The target was a bacterial alpha/beta hydrolase: MNKVNSNHSVYVLVHGAWHGGWCWKKVKALLEPKGHMVYTPTLTGLGERSHLLTPKIDLSTHIEDIVSMLEYEDLYNVILVGHSYAGMVISGVAEKVANRISRLVYLDAFLPEDKKSIVDYLVIPSLNTIVSSKGDGWRIPFLGTLEDLGVRDRKDIDWVKVRVGDQPYKTFTETIDLTQRGSNIPGTFIQLSRFPWFVDAGERAKRMGFNYYQMLSGGHNAMISAPNETALSILQIP

The starting binder was a nanobody, numbered sequentially along its chain: EVQLVESGGGLVQAGGSLRLSCVASGIIVREYQLAWYRQPPGNERDWVATIKRDNTYYADSVKGRFTVSRDNAKNTLYLQMNSLEPEDTATYYCWDFGEFIWGQGTLVTVSS

Co-folded model of the target and the binder:
Amino acid sequence: MNKVNSNHSVYVLVHGAWHGGWCWKKVKALLEPKGHMVYTPTLTGLGERSHLLTPKIDLSTHIEDIVSMLEYEDLYNVILVGHSYAGMVISGVAEKVANRISRLVYLDAFLPEDKKSIVDYLVIPSLNTIVSSKGDGWRIPFLGTLEDLGVRDRKDIDWVKVRVGDQPYKTFTETIDLTQRGSNIPGTFIQLSRFPWFVDAGERAKRMGFNYYQMLSGGHNAMISAPNETALSILQIP
Amino acid sequence: EVQLVESGGGLVQAGGSLRLSCVASGIIVREYQLAWYRQPPGNERDWVATIKRDNTYYADSVKGRFTVSRDNAKNTLYLQMNSLEPEDTATYYCWDFGEFIWGQGTLVTVSS
């Protein structure tokens, strides 16, 4: 695949925990008619790749999923979008292949600091108990409800709930190593105002000089519940 | 069993103040992450404020008027609401977003 010309962008949309590339279906359908190339990879062990789910999958596995995709598809000038958990993934990707990425977009996502993991940012007191009793010691089942994530339409709930899967525990506990290689890549943080998990990440993004936007509808899973607004927010990134 | 109970709602005139309480059981408020949400009549729940450890965060619409605090001895989260406006009328909820546990809500009505 040759590079997209300057009138059309290359988007790589990386899904969050428990989800898969499937979660971007509506957003992809809104972006592609405008001439953009849109990739929605599914991380190892999730979605249609759930048959690969094993205890060895960690954050490094998911970072390499995206690094390898960018390399094998020969992609440059990528607008790399990470939702939720995938803030960890895209930050690690930027560390490894900064020269392929034109923009980083954190869609209500972790914005990691060096040597931190998800469990440094998100306190889930029952996590170890749930993993041991329901996850065989290495999987995190889907936590909470889809309504808490902003998915309230019945058709959307039914569609999502049969597609979410267990998250490998090591993806939450592995720390990330950042040496500022990706620090020259312009960053955008899109805060979903109805979900508080990432308000601290949003404030840190502002202090770091990121572009910062706030969406007033859709909740945390706005790519499902408010796809038009989500697509517009992504398109507005230069 | 984690349980959150809100109280302190009521009718107040525009420009007035109220303090809401969220009493927690089954968790330790100091160690957990809690948020205040509100649901205006006929609308979706909106985020109001979050406390994560010793840090507090606020929605733009309430910054400077609302303050979150906690009393660890009483295992209670507070929302101090000052300079209330009719737009602040809503049912206010406390949410443990680590355990995904909601309180039952307390109604605040701000009259002009």
């Amino acid at each position: 695949m040759n590079k997209v010309n300057s009138n059309h962008s290359v988007y790589v949309l990386v899904h969050g925990a428990w989800h898969g590339g499937w979660c971007w279906k509506k957003v992809k359908a809104l972006l592609e008619p405008k001439g953009h190339m849109v990739y929605t990879p599914t991380l190892t062990g999730l979605g249609e790749r759930s048959h690969l789910l094993t205890p060895k999958i960690d954050l490094s596995t998911h970072i390499e999923d995206i690094v390898s995709m960018l390399e094998y598809e020969d992609l440059y000038n990528v607008i790399l979008v990470g939702h939720s958990y995938a803030g960890m993934v895209i930050s690690g990707v930027a560390e490894k292949v900064a020269n392929r990425i034109s923009r980083l977009v954190y869609l209500d996502a972790f914005l990691p600091e060096d040597k931190k993991s998800i469990v440094d940012y998100l306190v889930i007191p029952s996590l170890n108990t749930i993993v041991s009793s329901k996850g065989d010691g290495w999987r995190i089942p889907f936590l909470g409800t889809l309504e808490d994530l902003g998915v309230r339409d019945r058709k959307d709930i039914d569609w999502v709930k049969v597609r979410v899967g267990d998250q490998p525990y090591k993806t939450f506990t592995e720390t990330i190593d950042l040496t500022q290689r990706g620090s020259n890549i312009p960053g955008t943080f899109i805060q979903l105002s109805r979900f508080p998990w990432f308000v601290d990440a949003g404030e840190r993004a502002k202090r770091m000089g990121f572009n910062y936007y706030q969406m007033l509808s859709g909740g945390h899973n706005a790519m499902i519940s408010a796809p038009n607004e989500t697509a517009l927010s992504i398109l507005q990134i230069p | 069993e984690v349980q959150l109970v809100e109280s302190g709602g009521g009718l107040v005139q525009a420009g007035g103040s109220l303090r809401l309480s969220c009493v927690a059981s089954g968790i330790i408020v100091r160690e957990y992450q809690l948020a205040w949400y509100r649901q205006p009549p006929g609308n979706e729940r909106d985020w109001v404020a979050t406390i994560k450890r010793d840090n507090t965060y606020y929605a733009d619409s309430v910054k400077g008027r609302f303050t979150v605090s906690r009393d660890n001895a009483k295992n209670t989260l507070y929302l101090q609401m000052n300079s209330l406006e009719p737009e602040d009328t809503a049912t206010y909820y406390c949410w443990d977003f680590g355990e995904f546990i909601w309180g039952q809500g307390t109604l605040v009505t701000v009259s002009s």

All structures and effects on binding described here were computed predictions, not measurements.

## Step 1: Y57→G

Y57→G, in the binder's CDR2, was a large regression in predicted binding from the starting design, which served as the first template. The tyrosine had rested against target helix residues V199, D200 and E203. With glycine, no reliable binding pose emerged, suggesting that this helix needed the cover of a substantial side chain.

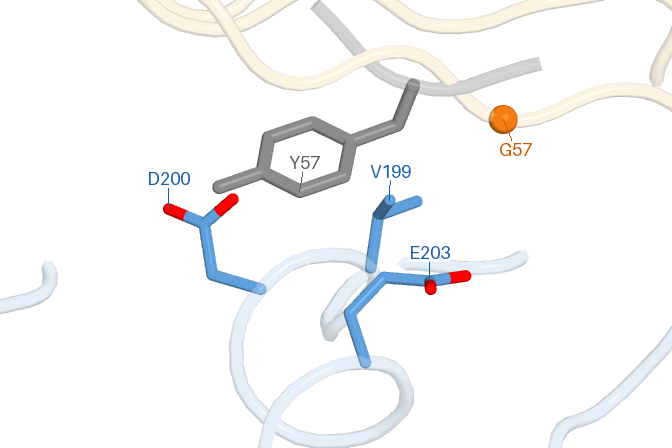
Y57→G beside target V199, D200 and E203, with the old side chain gray, the new one orange and target residues blue. Each close-up shows one of several predicted models, with close polar atoms joined by dashes; only those that persist from model to model count as bonds in the text.

## Step 2: F97→D/E99→Y

The CDR3 variant F97→D/E99→Y was expected to bind far less tightly than the template. Binder F97 had packed against target P196 and W197, with a backbone hydrogen bond to the latter, while binder E99 touched target P125 and hydrogen-bonded to S126. The variant could not be placed with confidence. Burying a carboxylate against two nonpolar rings was a plausible cost, although the substitutions were not separated.

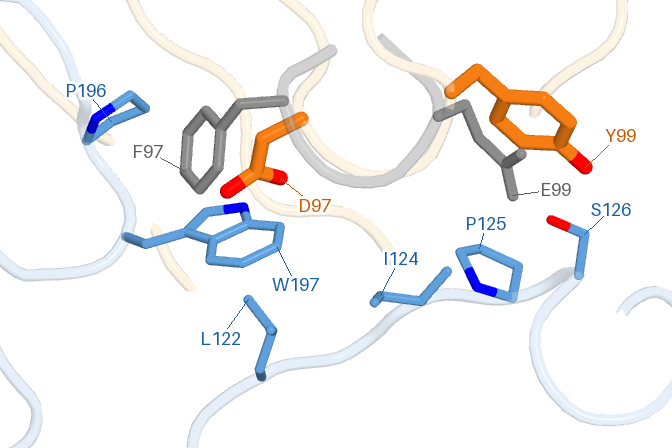
F97→D/E99→Y with target P125, S126, P196 and W197.

## Step 3: G98→L

The G98→L change in CDR3 severely hurt predicted binding. The glycine had only grazed target V123 and I124, and leucine left no dependable pose. The loop may have lacked room for a side chain, or needed a backbone conformation that glycine adopts easily.

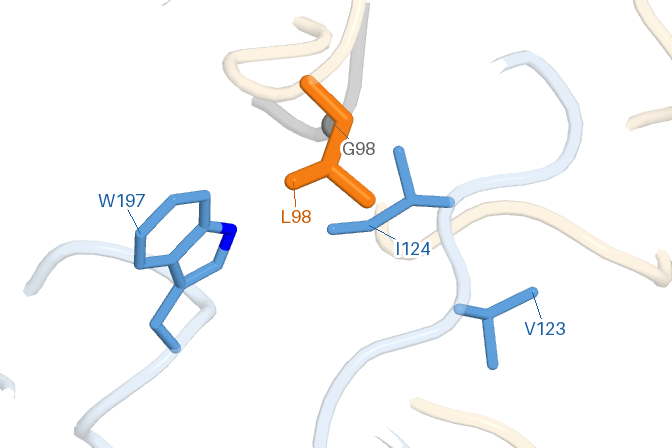
G98→L near target V123, I124 and W197.

## Step 4: Q33→M

Q33→M, in CDR1, was a loss for modelled binding. Glutamine had touched target V123 and hydrogen-bonded to the backbone of Y121. Methionine kept the V123 contact and reached target W197, but could not donate that bond. Hydrogen bonds from binder F97 to target W197 and from binder E99 to the target S126 backbone also disappeared. Extra nonpolar contact apparently did not repay the lost polar anchoring.

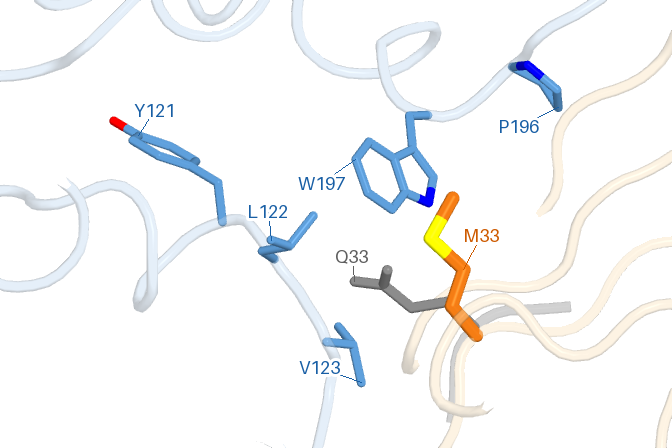
Q33→M among target Y121, V123 and W197.

## Step 5: I28→L/Q33→R

In predicted binding, I28→L/Q33→R marked a steep decline from the template. Binder I28, in CDR1, had made no persistent target contact, whereas Q33 had bonded to the target Y121 backbone. No credible pose remained. A long, charged arginine may have fitted the glutamine site poorly, though a contribution from L28 could not be excluded.

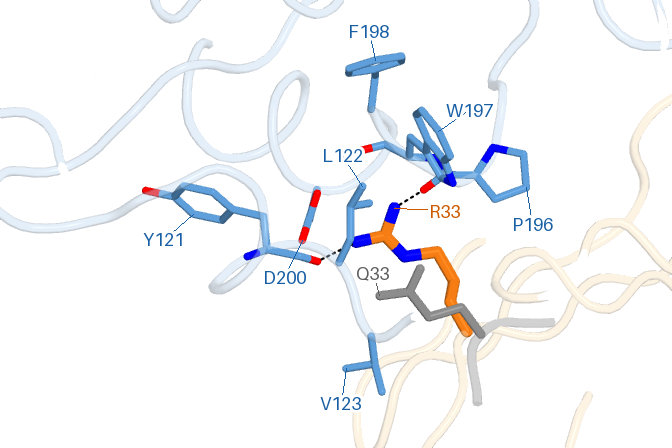
Q33→R with target Y121, L122, V123 and W197.

## Step 6: K52→I/G98→D

Taken as a whole, the K52→I/G98→D variant was predicted to bind much more weakly than the template. Binder K52, in CDR2, had formed a salt bridge with target D200 and hydrogen bonds to the backbones of Y121 and W197. An isoleucine side chain could supply none of these, and aspartate introduced charge near nonpolar target V123 and I124. Either might explain why the pose became uncertain.

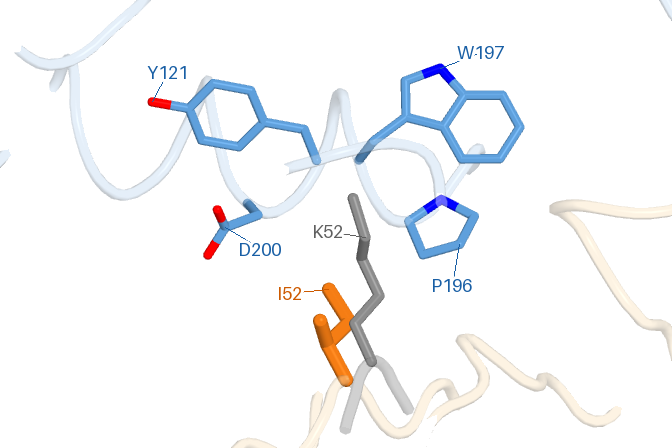
K52→I beside target Y121, W197 and D200.

## Step 7: Y32→F/F97→I

The Y32→F/F97→I change helped predicted binding, and the variant became the template. Binder F32, in CDR1, still lay against target P125, so that contact needed no hydroxyl. Binder I97 preserved the packing with target P196 and W197 and the backbone hydrogen bond, while binder E99 gained packing against target S126. Such similar contacts did not reveal which substitution was responsible.

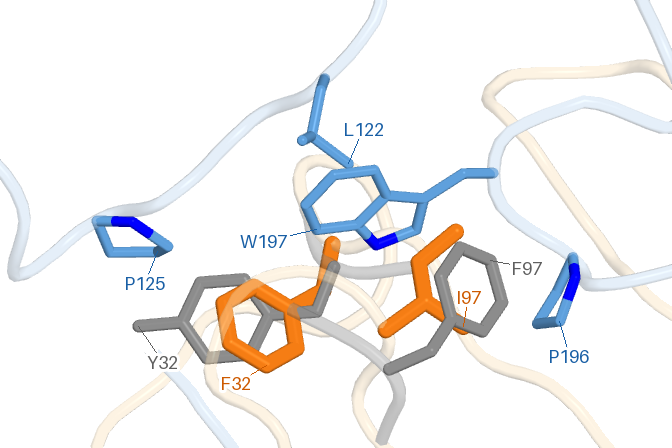
Y32→F/F97→I with target L122, P125, P196 and W197.

## Step 8: F32→Y/E99→K

F32→Y/E99→K was a heavy loss for computed binding. Both binder residues had touched target P125, and E99 had also hydrogen-bonded to target S126. The variant had no well-defined pose. Since tyrosine had been tolerated in the starting design, the long, positively charged lysine was the likelier cause.

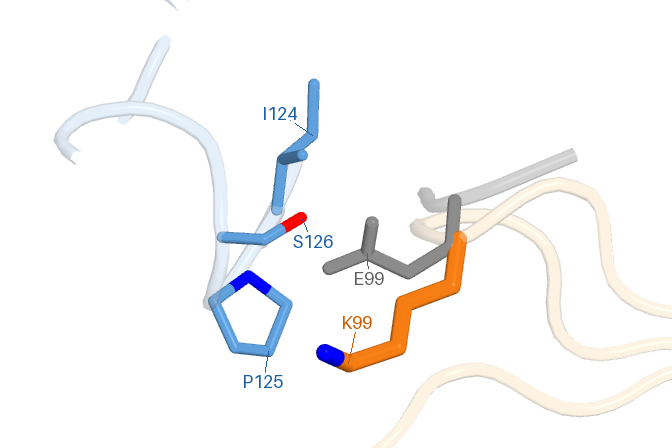
E99→K beside target I124, P125 and S126.

## Step 9: Q33→E/Y57→L

Against the template, Q33→E/Y57→L was a major setback in predicted binding. Binder Q33 had hydrogen-bonded to the target backbone at both Y121 and V123, and binder Y57 had covered target V199, D200 and E203. Glutamate lacked the amide's donor group and leucine the ring's broad face, so either could have contributed to the absence of a convincing pose.

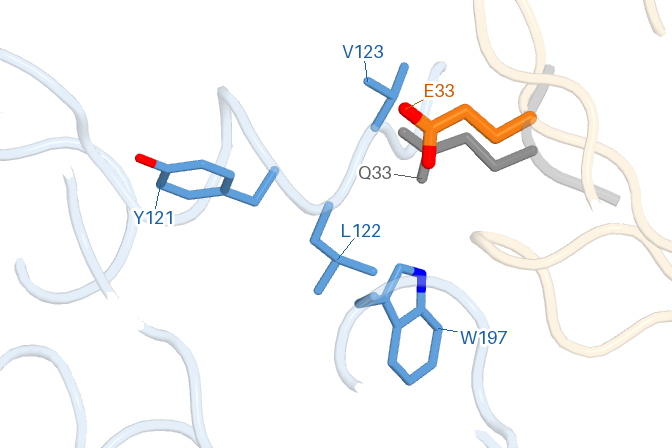
Q33→E among target Y121, L122, V123 and W197.

## Step 10: F32→W/A35→D

The CDR1 variant F32→W/A35→D was expected to hold the target far less tightly than the template did. Binder F32 had met target P125, and binder A35 had met target P196. No trustworthy arrangement was found afterwards. The indole may have been too large, or the aspartate costly to bury against proline.

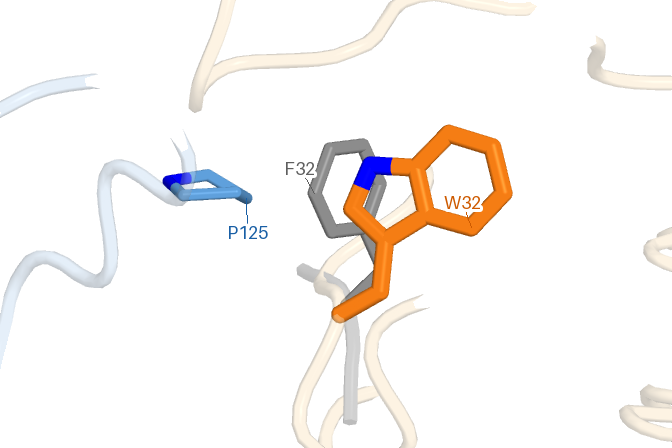
F32→W beside target P125.

## Step 11: E99→H

The E99→H change greatly impaired modelled binding. Histidine still hydrogen-bonded to target S126, but lost the bond to its backbone and the packing against P125 and S126. Binder K52 and I97 also lost their hydrogen bonds with target W197, suggesting that the ring disturbed the seating of the wider interface.

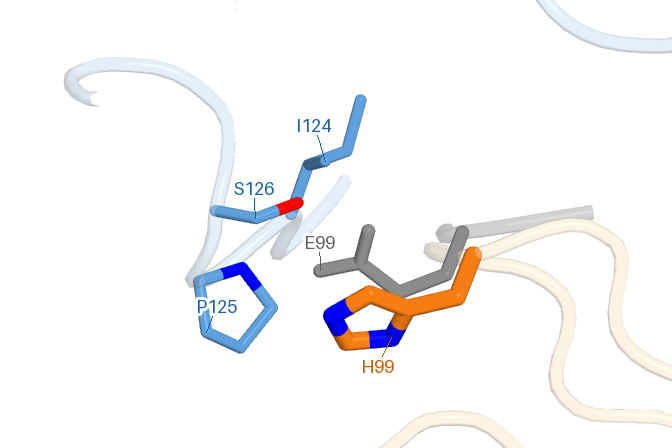
E99→H with target I124, P125 and S126.

## Step 12: T50→V

T50→V, in CDR2, was a gain for predicted binding and was carried forward. In the template, threonine had touched only target V199, whereas valine reached P196 as well. Binder framework residues E44 and D46 also gained packing against target R194. Exchanging a hydroxyl for a methyl group probably suited the nonpolar patch while preserving size and branching.

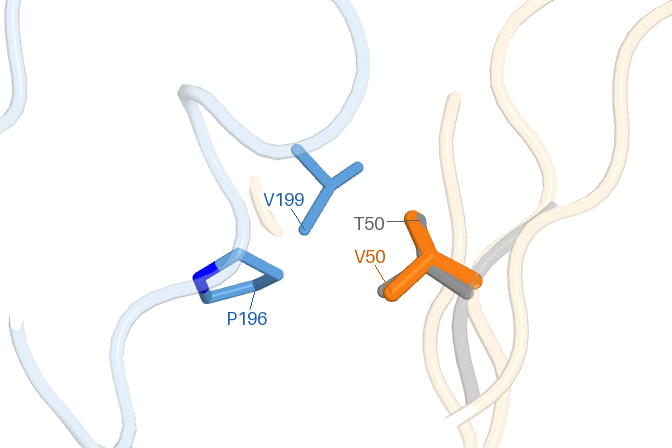
T50→V against target P196 and V199.

## Step 13: F32→N/D54→E

F32→N/D54→E improved on the template in computed binding and replaced it. Asparagine rested on target P125 as phenylalanine had, and binder position 54, in CDR2, made no lasting target contact with either side chain. Hydrogen bonds from binder K52 and R53 to the target backbone, at Y121 and D120 respectively, were lost. The contacts did not explain the improvement.

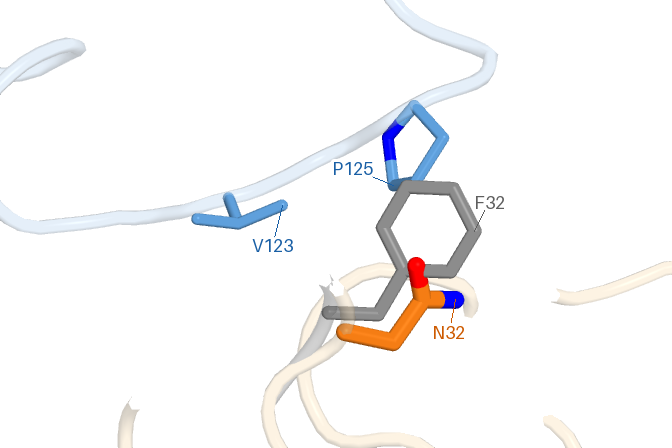
F32→N near target V123 and P125.

## Step 14: I97→H

Taken alone, I97→H was predicted to make binding less tight than in the template. Histidine retained the packing with target P196 and W197 and the backbone hydrogen bond. Elsewhere, binder K52 regained its bond to target Y121 and binder W95 met target D148, while binder E99 lost packing against target S126. These mixed shifts offered no clear cause, but a polar imidazole may have been a poorer partner for the two target rings.

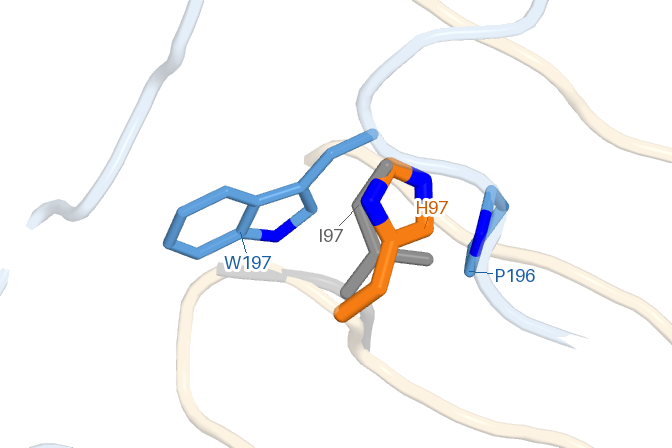
I97→H against target P196 and W197.

## Step 15: V50→L

The V50→L change hurt predicted binding badly. Leucine kept contact with target V199 but lost P196. Binder D46 exchanged its packing and backbone bond with target R194 for a salt bridge, and binder E44 lost packing against target R152. Nonpolar character was evidently insufficient, and the longer, differently branched side chain probably shifted the neighbouring framework.

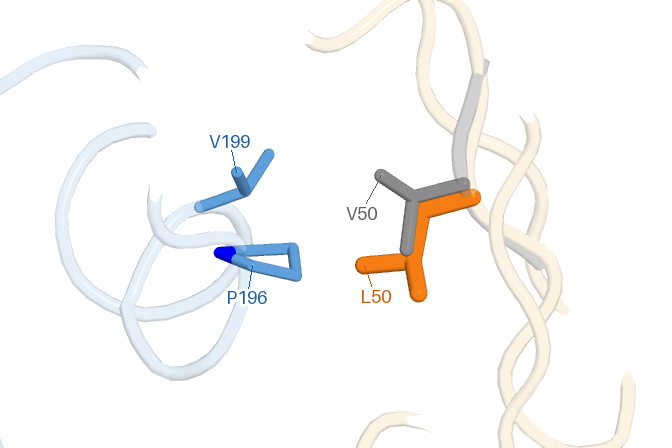
V50→L beside target P196 and V199.

## Step 16: I97→M/E99→T

I97→M/E99→T was roughly neutral for modelled binding, and the template was retained. Methionine reproduced the isoleucine contacts with target P196 and W197, whereas threonine only brushed target S126 and made none of glutamate's hydrogen bonds. Those bonds therefore seemed dispensable in this setting, although a benefit from one substitution could have masked a cost from the other.

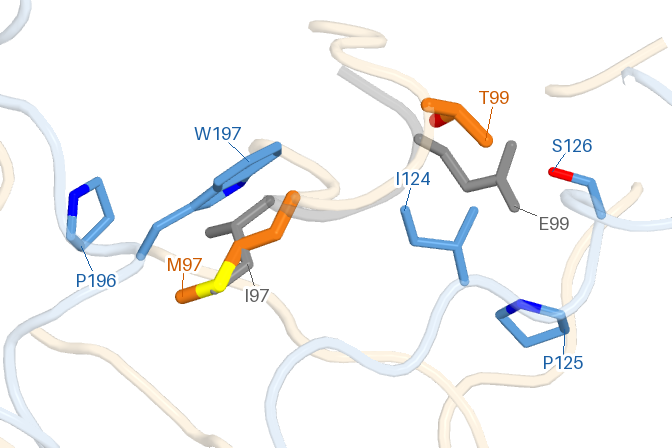
I97→M/E99→T with target P125, S126, P196 and W197.

## Step 17: V50→T

The reversion V50→T was a regression from the template in predicted binding. Threonine kept target V199 but lost P196. Binder E44 and D46 lost their packing against target R194, and D46 its bond to that residue's backbone. This mirrored step 12 and supported a preference for a compact, wholly nonpolar side chain.

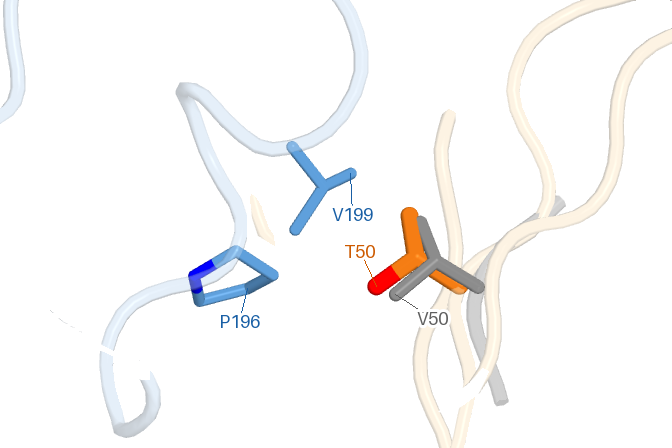
V50→T beside target P196 and V199.

## What the target favored

The best design arose in step 13 and carried Y32→N/T50→V/D54→E/F97→I relative to the start. Its interface was confidently modelled, and its predicted binding was far better than that of the starting nanobody.

Its sequence was: EVQLVESGGGLVQAGGSLRLSCVASGIIVRENQLAWYRQPPGNERDWVAVIKRENTYYADSVKGRFTVSRDNAKNTLYLQMNSLEPEDTATYYCWDIGEFIWGQGTLVTVSS

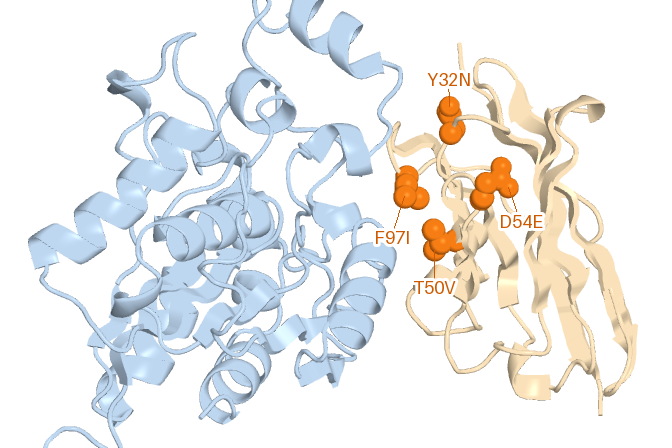
The final complex, with the target pale blue, the binder pale orange and side chains that differ from the start as orange spheres.

The predictions favored closely fitted nonpolar contact with target P196, W197 and V199. At binder position 50, valine surpassed both polar threonine and larger leucine. Position 97 accommodated isoleucine, phenylalanine or methionine, while histidine fared worse than isoleucine. Binder Y37, W47, W95 and F100 surrounded this patch, with E44 and D46 engaging target R194, although none of these was varied.

Around that core, the favored designs kept the binder's Q33 amide against the target backbone, its K52 charge beside target D200, its Y57 ring over the target helix, and glycine at 98. The case for K52 rested on its contacts and a paired substitution. Binder position 32 met target P125 with tyrosine, phenylalanine or asparagine, and position 99 accepted glutamate or, alongside M97, threonine.

Single substitutions in the binder argued against methionine at 33, removing the side chain at 57, adding bulk at 98 and placing histidine at 99. Every variant that introduced charge at 33, 35, 97 or 98, or reversed it at 99, was also predicted to bind far worse, though each carried a second substitution.